# Design review: a minibinder for Arabidopsis thioredoxin-like 1-2

The target is the thioredoxin domain of chloroplastic thioredoxin-like 1-2 from Arabidopsis thaliana.

Target sequence: ANHLVDSLLNAGDRLVVLDFYSPGCGGCKSLHPKICQLAETNPNVMFLKVNQEELRTMCHGLNVHVLPFFKFYRGAEGKVCSFSCTIATINKFKKALDKHGS

Starting binder sequence: MSLAGRFKFLLEIAKESEGLTVDEMVKLVEKKAKKLAPKDPFKVTAESGYLGARVTLEIADKIFSFFGKKNPKTGKLHLQMFEIQKKPN

The predicted pose of the binder on its target:
């Protein structure tokens, strides 16, 4: 599990969801069980967690400035959307999964 | 440039970039960009800090960004992430 690059390349045509979090992020903690539920019901989507505290420089370069934050990727096409959401706005996440998850 | 061509390009960068310095990474990306879109002009730039580097390829309507962790003692890179985006208008 040493490479986001390997995961993105191995995903093929599958949607990859990058879940940017930190251990000290309360909103991230509140959202986590719901994201896990969505991952269980979307087994064809690859969910990857990115610890912003461990990868601070990379996350800054990717313009991740607020947490929780999500980037959706499809293979060599790259980023297809990105957004912040909270438990109160989880429908935004669900809609993105429906739009890009096939 | 085709989807299959972009995948091959990314796969080759990922495999061949390990342990390169920033300057070597730039040369690698330039070489592969020429194969990816031989008739398209391109621009490769790099930004390097103490612990990381970003190498950026602008070609056609796309921007490819490669983010590497840099060993501060050796200057050698380990590719951590890439991003493909459409150029802004």
């Amino acid at each position: 599990a040493n490479h986001l690059v390997d995961s993105l390349l191995n995903a093929g045509d599958r949607l990859v969801v990058l879940d940017f979090y930190s251990p000290g992020c309360g909103g991230c903690k509140s959202l986590h069980p719901k994201i896990c539920q969505l991952a269980e019901t979307n087994p064809n989507v690859m969910f990857l967690k990115v610890n912003q505290e461990e990868l601070r420089t990379m996350c800054h370069g990717l313009n991740v400035h607020v947490l929780p934050f999500f980037k959706f990727y499809r293979g060599a096409e790259g980023k297809v959307c990105s957004f912040s959401c909270t438990i109160a706005t989880i429908n935004k996440f669900k809609k993105a999964l429906d739009k890009h998850g096939s | 440039m085709s989807l299959a061509g972009r995948f091959k390009f990314l796969l080759e960068i990922a495999k061949e970039s390990e342990g390169l310095t920033v300057d070597e990474m730039v040369k690698l990306v330039e070489k592969k960009a020429k194969k990816l879109a031989p008739k398209d002009p391109f621009k490769v730039t790099a930004e390097s800090g103490y612990l990381g580097a970003r190498v950026t390829l602008e070609i056609a309507d796309k921007i490819f960004s490669f983010f590497g962790k840099k060993n501060p003692k050796t200057g050698k890179l380990h590719l951590q992430m890439f991003e493909i985006q459409k150029k802004p208008n």

All structures and outcomes here come from computational prediction, not from laboratory measurement.

## Trial 1: L11R

L11R, in the binder's first helix, gives a predicted gain over the starting design. Leucine only grazes target L9, whereas arginine rests against it, probably using the aliphatic part of its longer side chain. Nearby, binder F7 picks up target G12 and G75, and binder L10 meets target L9, so the benefit may come from a better seating of the whole helix. This variant becomes the template, the best design so far and the basis for the next substitution.

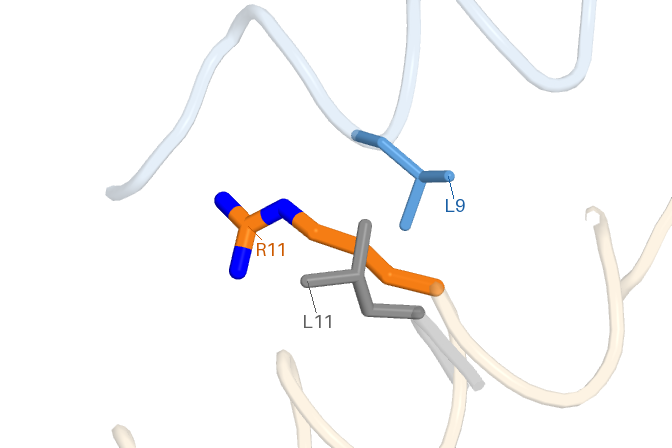
L11R beside target L9, with the old side chain in gray, the new one in orange and the target in blue. These views use one predicted model apiece and draw its polar contacts as dashes; the text counts only contacts that most of the models share.

## Trial 2: E83K

On the binder's fourth strand, E83K causes a large predicted loss. The glutamate lies against target L62 and forms a salt bridge with target K71. The lysine variant cannot be placed reliably on the target, so its contacts are unknown. The likely cause is charge reversal, which removes an attraction and would put two positive groups side by side. The template keeps E83.

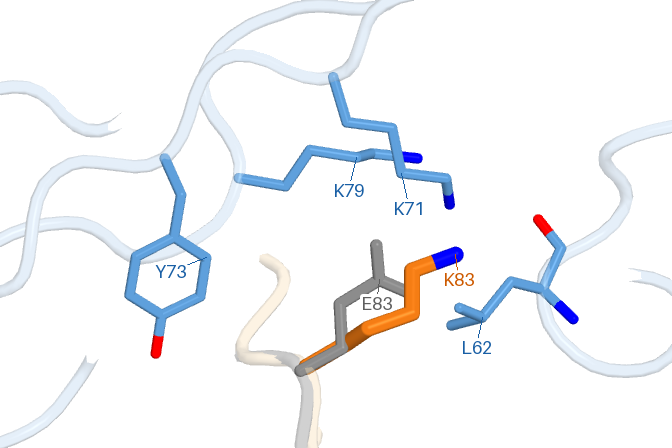
E83K overlaid on the template's pose, with target L62, K71, Y73 and K79.

## Trial 3: L51D

A predicted gain follows from L51D, in a binder loop. Leucine has no consistent partner on the target, but aspartate makes a hydrogen bond to target T57. Binder M81 also gains a contact with target L18. A short carboxylate is a good acceptor for a threonine hydroxyl, which plausibly turns an idle position into a useful polar anchor. D51 joins R11 in the template.

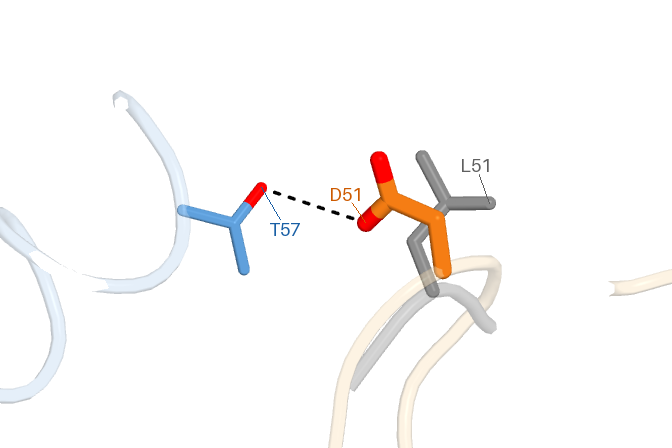
L51D shown with target T57.

## Trial 4: L79F

L79F, on the fourth strand, is a predicted loss and is not kept. Both side chains contact target V5, so the ring finds no additional partner. Further along the strand, binder M81 loses target L18 and Y73, and binder Q85 no longer lies against target K79. The bulkier residue may shift the strand enough to loosen its neighbours.

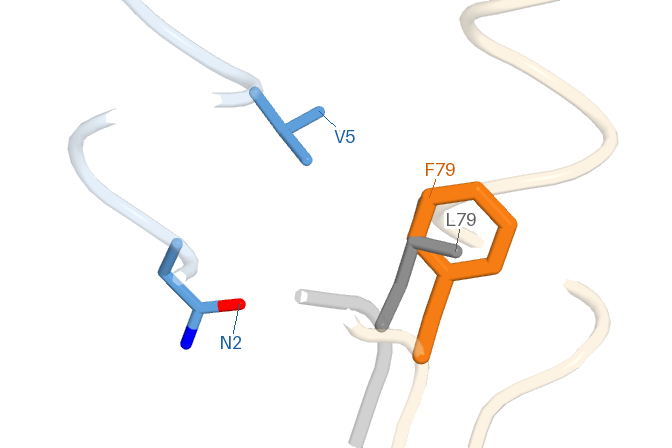
L79F near target N2 and V5.

## Trial 5: Q80V

At the next position on that strand, Q80V brings a large predicted loss. Valine touches target M58 as glutamine does, and binder F67 now reaches that methionine too. However, binder M81 parts from target L18, and binder Q85 loses its packing with target K79. A short, branched, nonpolar residue may be unable to seat the strand as the longer, polar glutamine does. Q80 stays.

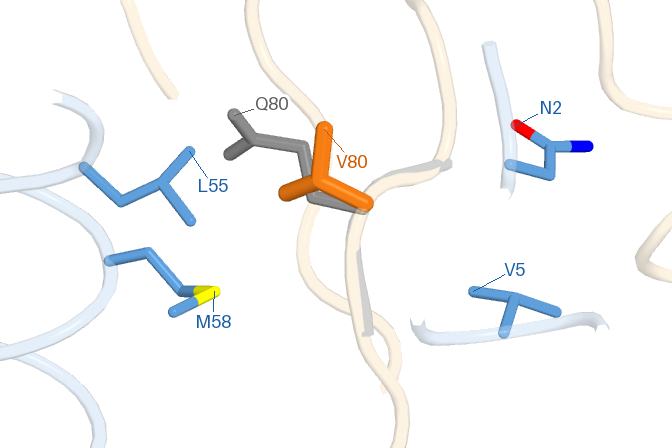
Q80V among target N2, V5, L55 and M58.

## Trial 6: F67Q

The third-strand substitution F67Q produces a large predicted loss. Phenylalanine covers target G61 and L62. Glutamine still touches both and even adds a hydrogen bond to the backbone of G61. A glycine in a helix leaves a shallow surface that a nonpolar side chain can cover closely, and the new bond apparently does not repay the loss of that cover. The template retains F67.

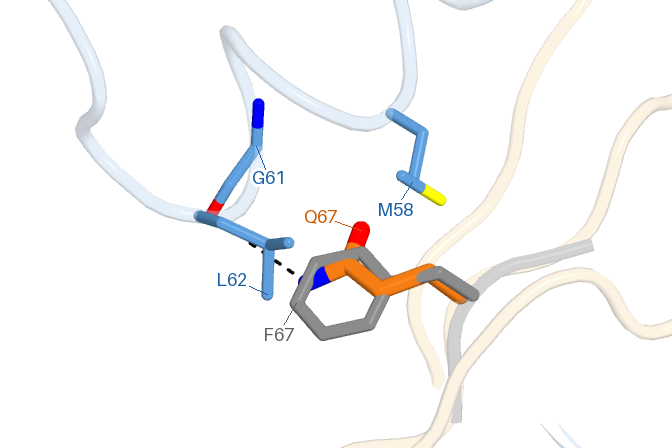
F67Q with target M58, G61 and L62.

## Trial 7: Q80Y

With Q80Y, back on the fourth strand, the predicted loss is large. Tyrosine keeps the contact with target M58 and extends to target L62, while binder D51 settles against target T57. In exchange, binder M81 loses target L18 and M58, and binder R54 loses its hydrogen bond to the backbone of target G61. The ring seems to crowd a patch that other binder residues already serve well, and it is not carried forward.

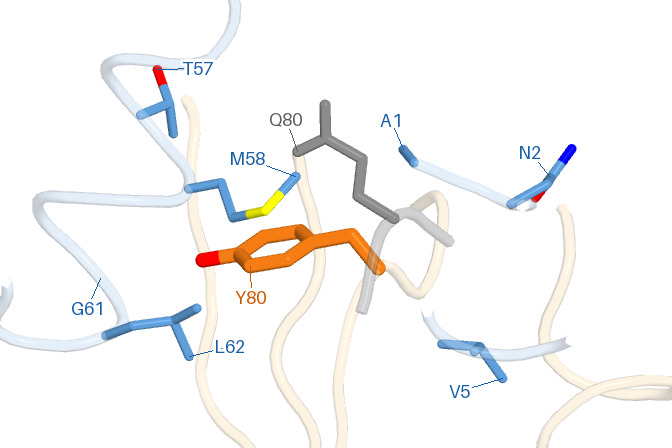
Q80Y with nearby target residues, including N2, V5, M58, G61 and L62.

## Trial 8: Q85E

Q85E, further along the fourth strand, leaves the prediction essentially unchanged. Glutamine lies along target K79 and hydrogen-bonds to it; glutamate keeps the packing and forms a salt bridge instead. One polar interaction replaces another, and the cost of drawing a charged group out of water may cancel the added attraction. The template keeps Q85.

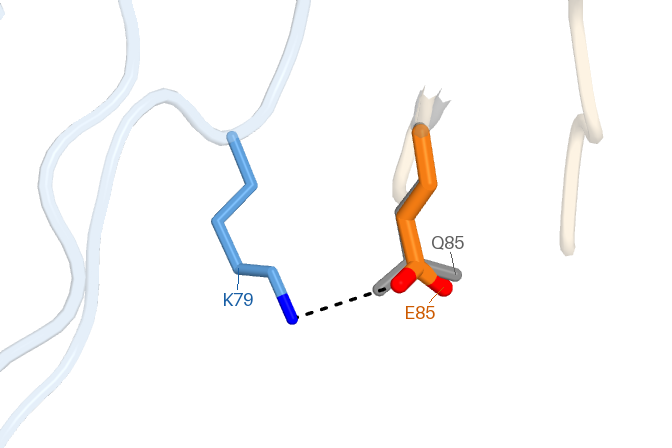
Q85E next to target K79.

## Trial 9: F67I

F67I on the third strand yields neither a predicted gain nor a loss. Isoleucine preserves the contacts with target G61 and L62 and adds target M58. Set beside the glutamine result, this suggests that the site needs hydrophobic bulk but not necessarily an aromatic ring. F67 remains in the template, with isoleucine a reasonable alternative.

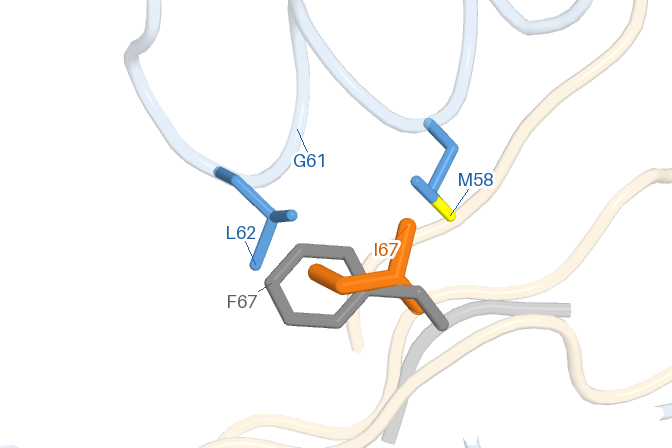
F67I beside target M58, G61 and L62.

## Trial 10: A14L

A large predicted loss comes with A14L, in the first helix. Alanine only brushes target V5 and L9, while leucine makes fuller contact with both, so the contacts alone do not explain the result. One possibility is crowding, since binder L79, F82 and R11 already share this hydrophobic surface. The template keeps alanine.

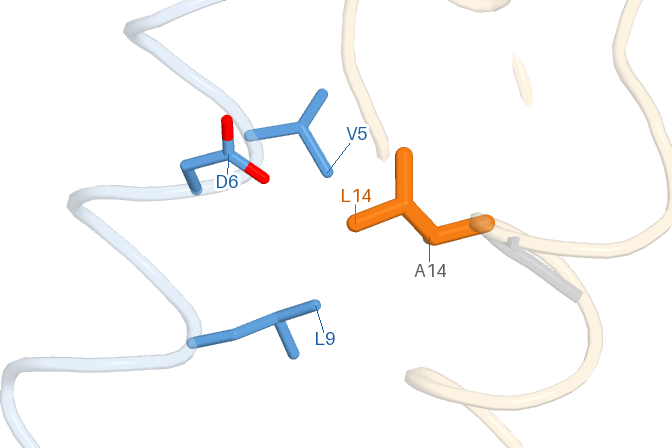
A14L with target V5, D6 and L9.

## Trial 11: D51Y

In the binder loop, D51Y registers as a predicted loss. The hydrogen bond to target T57 disappears, tyrosine finds no lasting contact in its place, and binder M81 loses target L18. This mirrors trial 3: neither leucine nor tyrosine engages the target from here, which supports the idea that a short acceptor has the geometry to meet T57. D51 is retained.

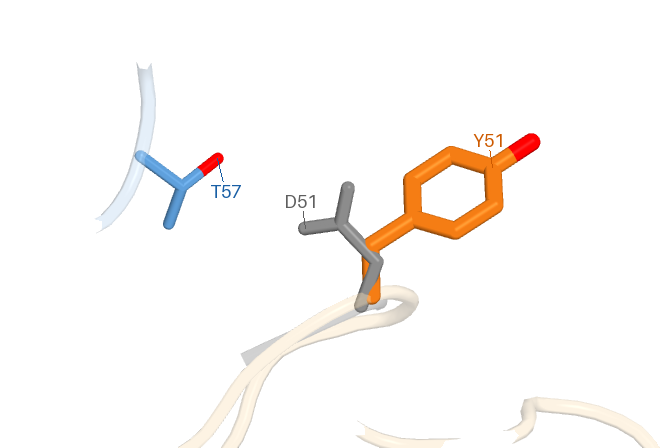
D51Y near target T57.

## Trial 12: L3S

L3S, near the start of the first helix, earns a predicted gain. Leucine sits against target A76, whereas serine makes only glancing contact with target D13 and A76. No new interaction clearly accounts for the improvement. A polar residue may simply be better suited than a hydrophobic one to a position near an acidic side chain. S3 enters the template.

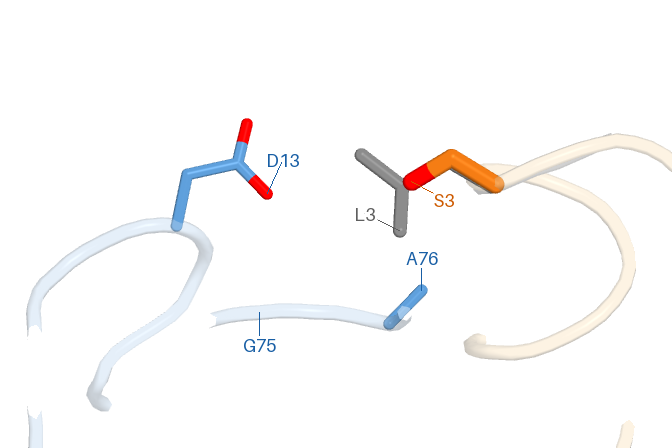
L3S with target D13, G75 and A76.

## Trial 13: S3K

Changing the same position again, S3K makes no appreciable difference to the prediction. Lysine reaches target D13, which serine hardly touches, and forms a salt bridge with it. Such a pair may be worth little if it is exposed to water and restrains a flexible side chain. Both polar residues serve here, and the template stays with serine.

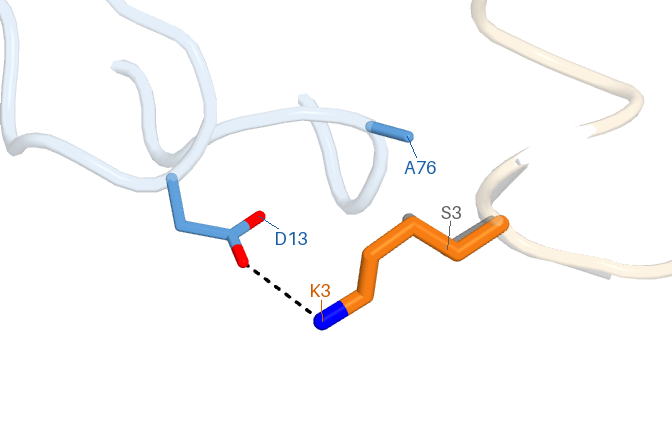
S3K beside target D13 and A76.

## Trial 14: Q80E

On the fourth strand, Q80E is predicted to be neutral. Glutamate contacts target M58 just as glutamine does, and the surrounding contacts hold. The two residues have nearly the same length and shape, which may be why this substitution is tolerated where valine and tyrosine are not. The template is unchanged.

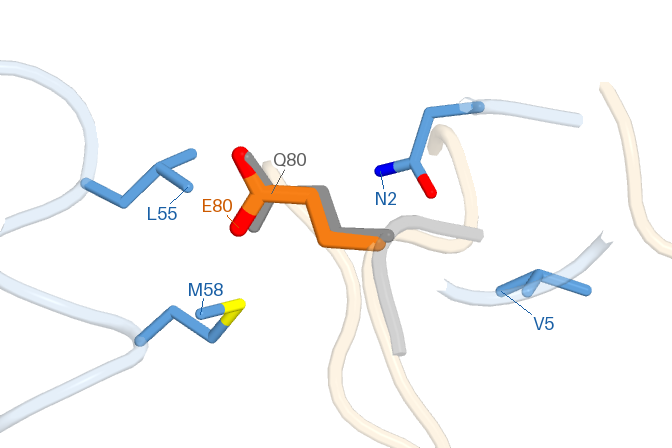
Q80E among target N2, V5, L55 and M58.

## Trial 15: R6I

R6I, in the first helix, delivers a predicted gain. Arginine lies against target A76 and hydrogen-bonds to its backbone. Isoleucine keeps only the packing, but binder K62 now supplies a bond to that backbone, and binder F7 trades target G12 for target L9. A compact nonpolar side chain suits an alanine partner, though the benefit could also lie in these rearrangements. I6 is carried forward.

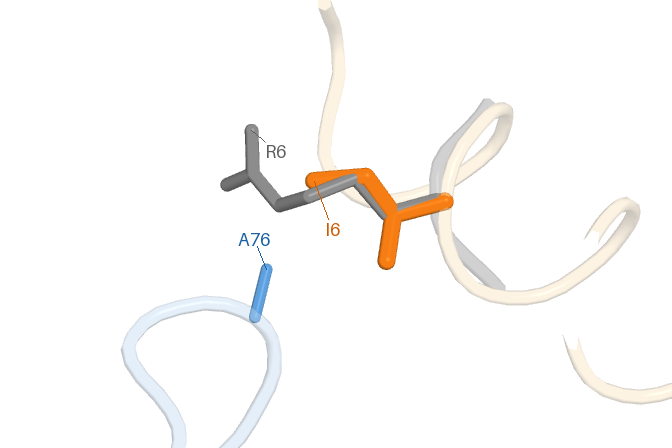
R6I next to target A76.

## Trial 16: G52L

The prediction holds level with G52L, on the second strand. Glycine scarcely meets target T57, while leucine contacts both T57 and M58, and binder L10 gains a contact with target L9. There is evidently room for a side chain, but the contacts do not show why filling it brings no benefit. The template keeps G52.

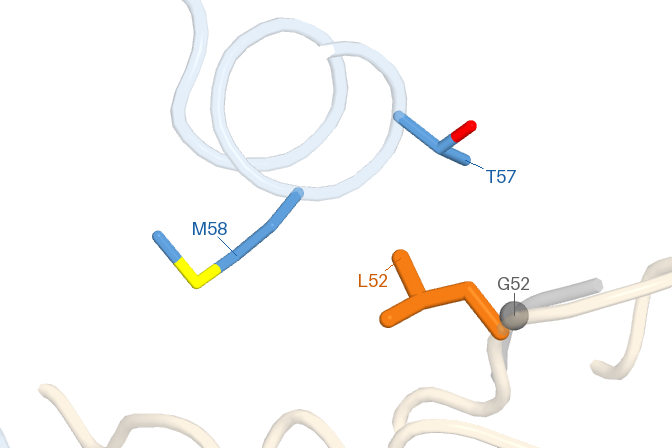
G52L with target T57 and M58.

## Trial 17: K62S

K62S, on the third strand, has no clear predicted effect. Serine gives up lysine's hydrogen bond to the backbone of target A76 and has no stable target contact of its own, while binder K86 comes to rest against target E77. Either the bond contributes little or the new contact offsets its removal. K62 stays, although it appears replaceable.

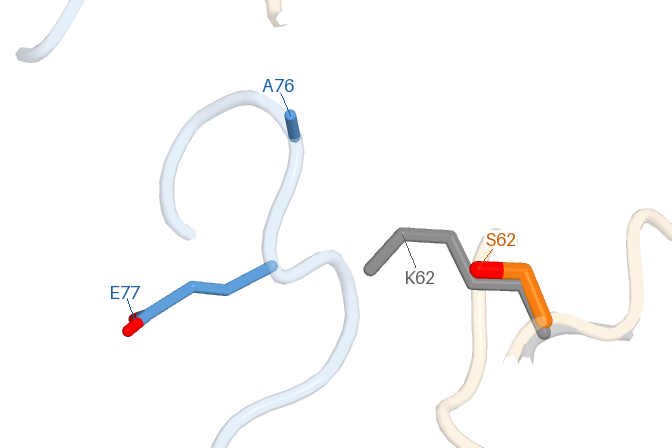
K62S near target A76 and E77.

## Trial 18: Q80K

Q80K on the fourth strand results in a predicted loss. In the template, Q80 contacts target M58 and its backbone hydrogen-bonds to target N2. Lysine merely skims target A1, L4, V5, L55 and M58. Binder K62 also loses its bond to target A76, and new contacts from binder L10 to target L9 and binder F67 to target M58 do not compensate. Length and polarity alone seem insufficient without a glutamine-like shape, and Q80 is kept.

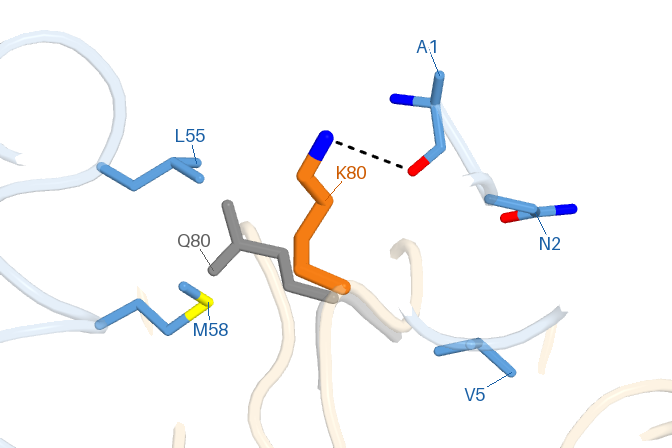
Q80K among target A1, N2, V5, L55 and M58.

## Trial 19: F82Y

F82Y, also on the fourth strand, comes out about even with the template in the prediction. Both rings contact target V5, L8 and L9. Binder F7 adds target G12 and binder L10 adds target L9, without a net benefit. The shared ring probably does the work, with the hydroxyl simply accommodated. F82 remains.

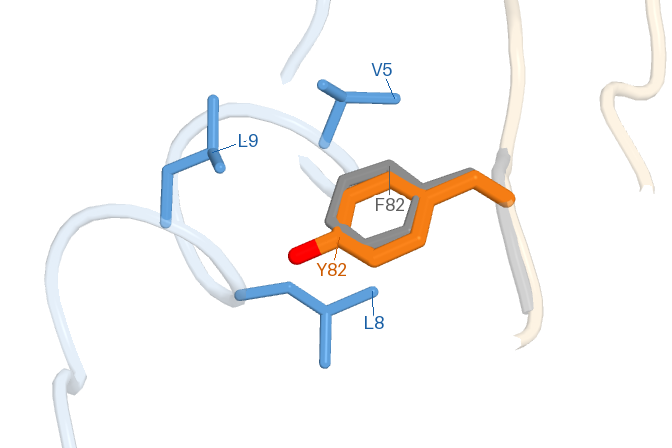
F82Y with target V5, L8 and L9.

## The best design

The best variant is the template established in trial 15, which carries L3S, R6I, L11R and L51D. Together these give a large predicted gain over the starting design, and the interface is modelled with confidence.

Final binder sequence: MSSAGIFKFLREIAKESEGLTVDEMVKLVEKKAKKLAPKDPFKVTAESGYDGARVTLEIADKIFSFFGKKNPKTGKLHLQMFEIQKKPN

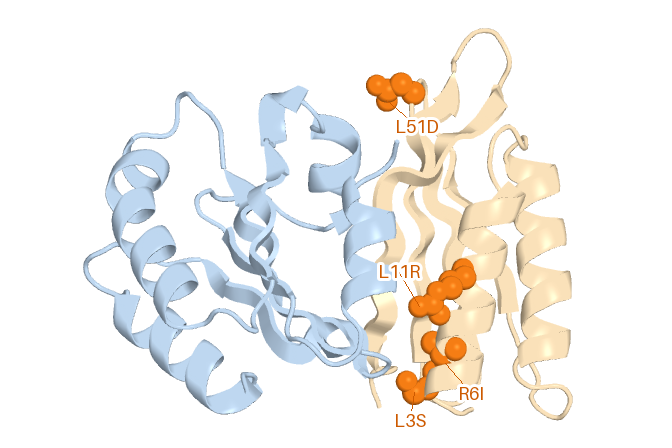
The whole final complex, with the target in pale blue, the binder in pale orange and the side chains changed by L3S, R6I, L11R and L51D as orange spheres.

## What this target wants from a binder

The predictions favor an interface built around the binder's fourth strand. M81 reaches a hydrophobic cluster of target L4, L8, L18, M58, L62 and Y73, although it is never substituted in this series. Leucine at binder position 79 meets target V5, and phenylalanine or tyrosine at 82 covers target V5, L8 and L9. Position 80 prefers glutamine or glutamate. From the third strand, position 67 needs a hydrophobic residue, either phenylalanine or isoleucine, over target G61 and L62.

Around this core, the favored polar partners are binder E83 for target K71, binder D51 for target T57, and glutamine or glutamate at binder position 85 for target K79. The first helix does best with serine or lysine at 3, isoleucine at 6 against target A76, arginine at 11 against target L9, and a small alanine at 14.

On the binder, the predictions argue most strongly against lysine at 83, glutamine at 67, valine or tyrosine at 80 and leucine at 14. They also disfavor phenylalanine at 79, lysine at 80 and large hydrophobic or aromatic residues at 51. New salt bridges from positions 3 and 85 and extra packing from 52 bring no predicted gain, so an added contact is not enough reason to keep a substitution, particularly if it disturbs the fit around M81.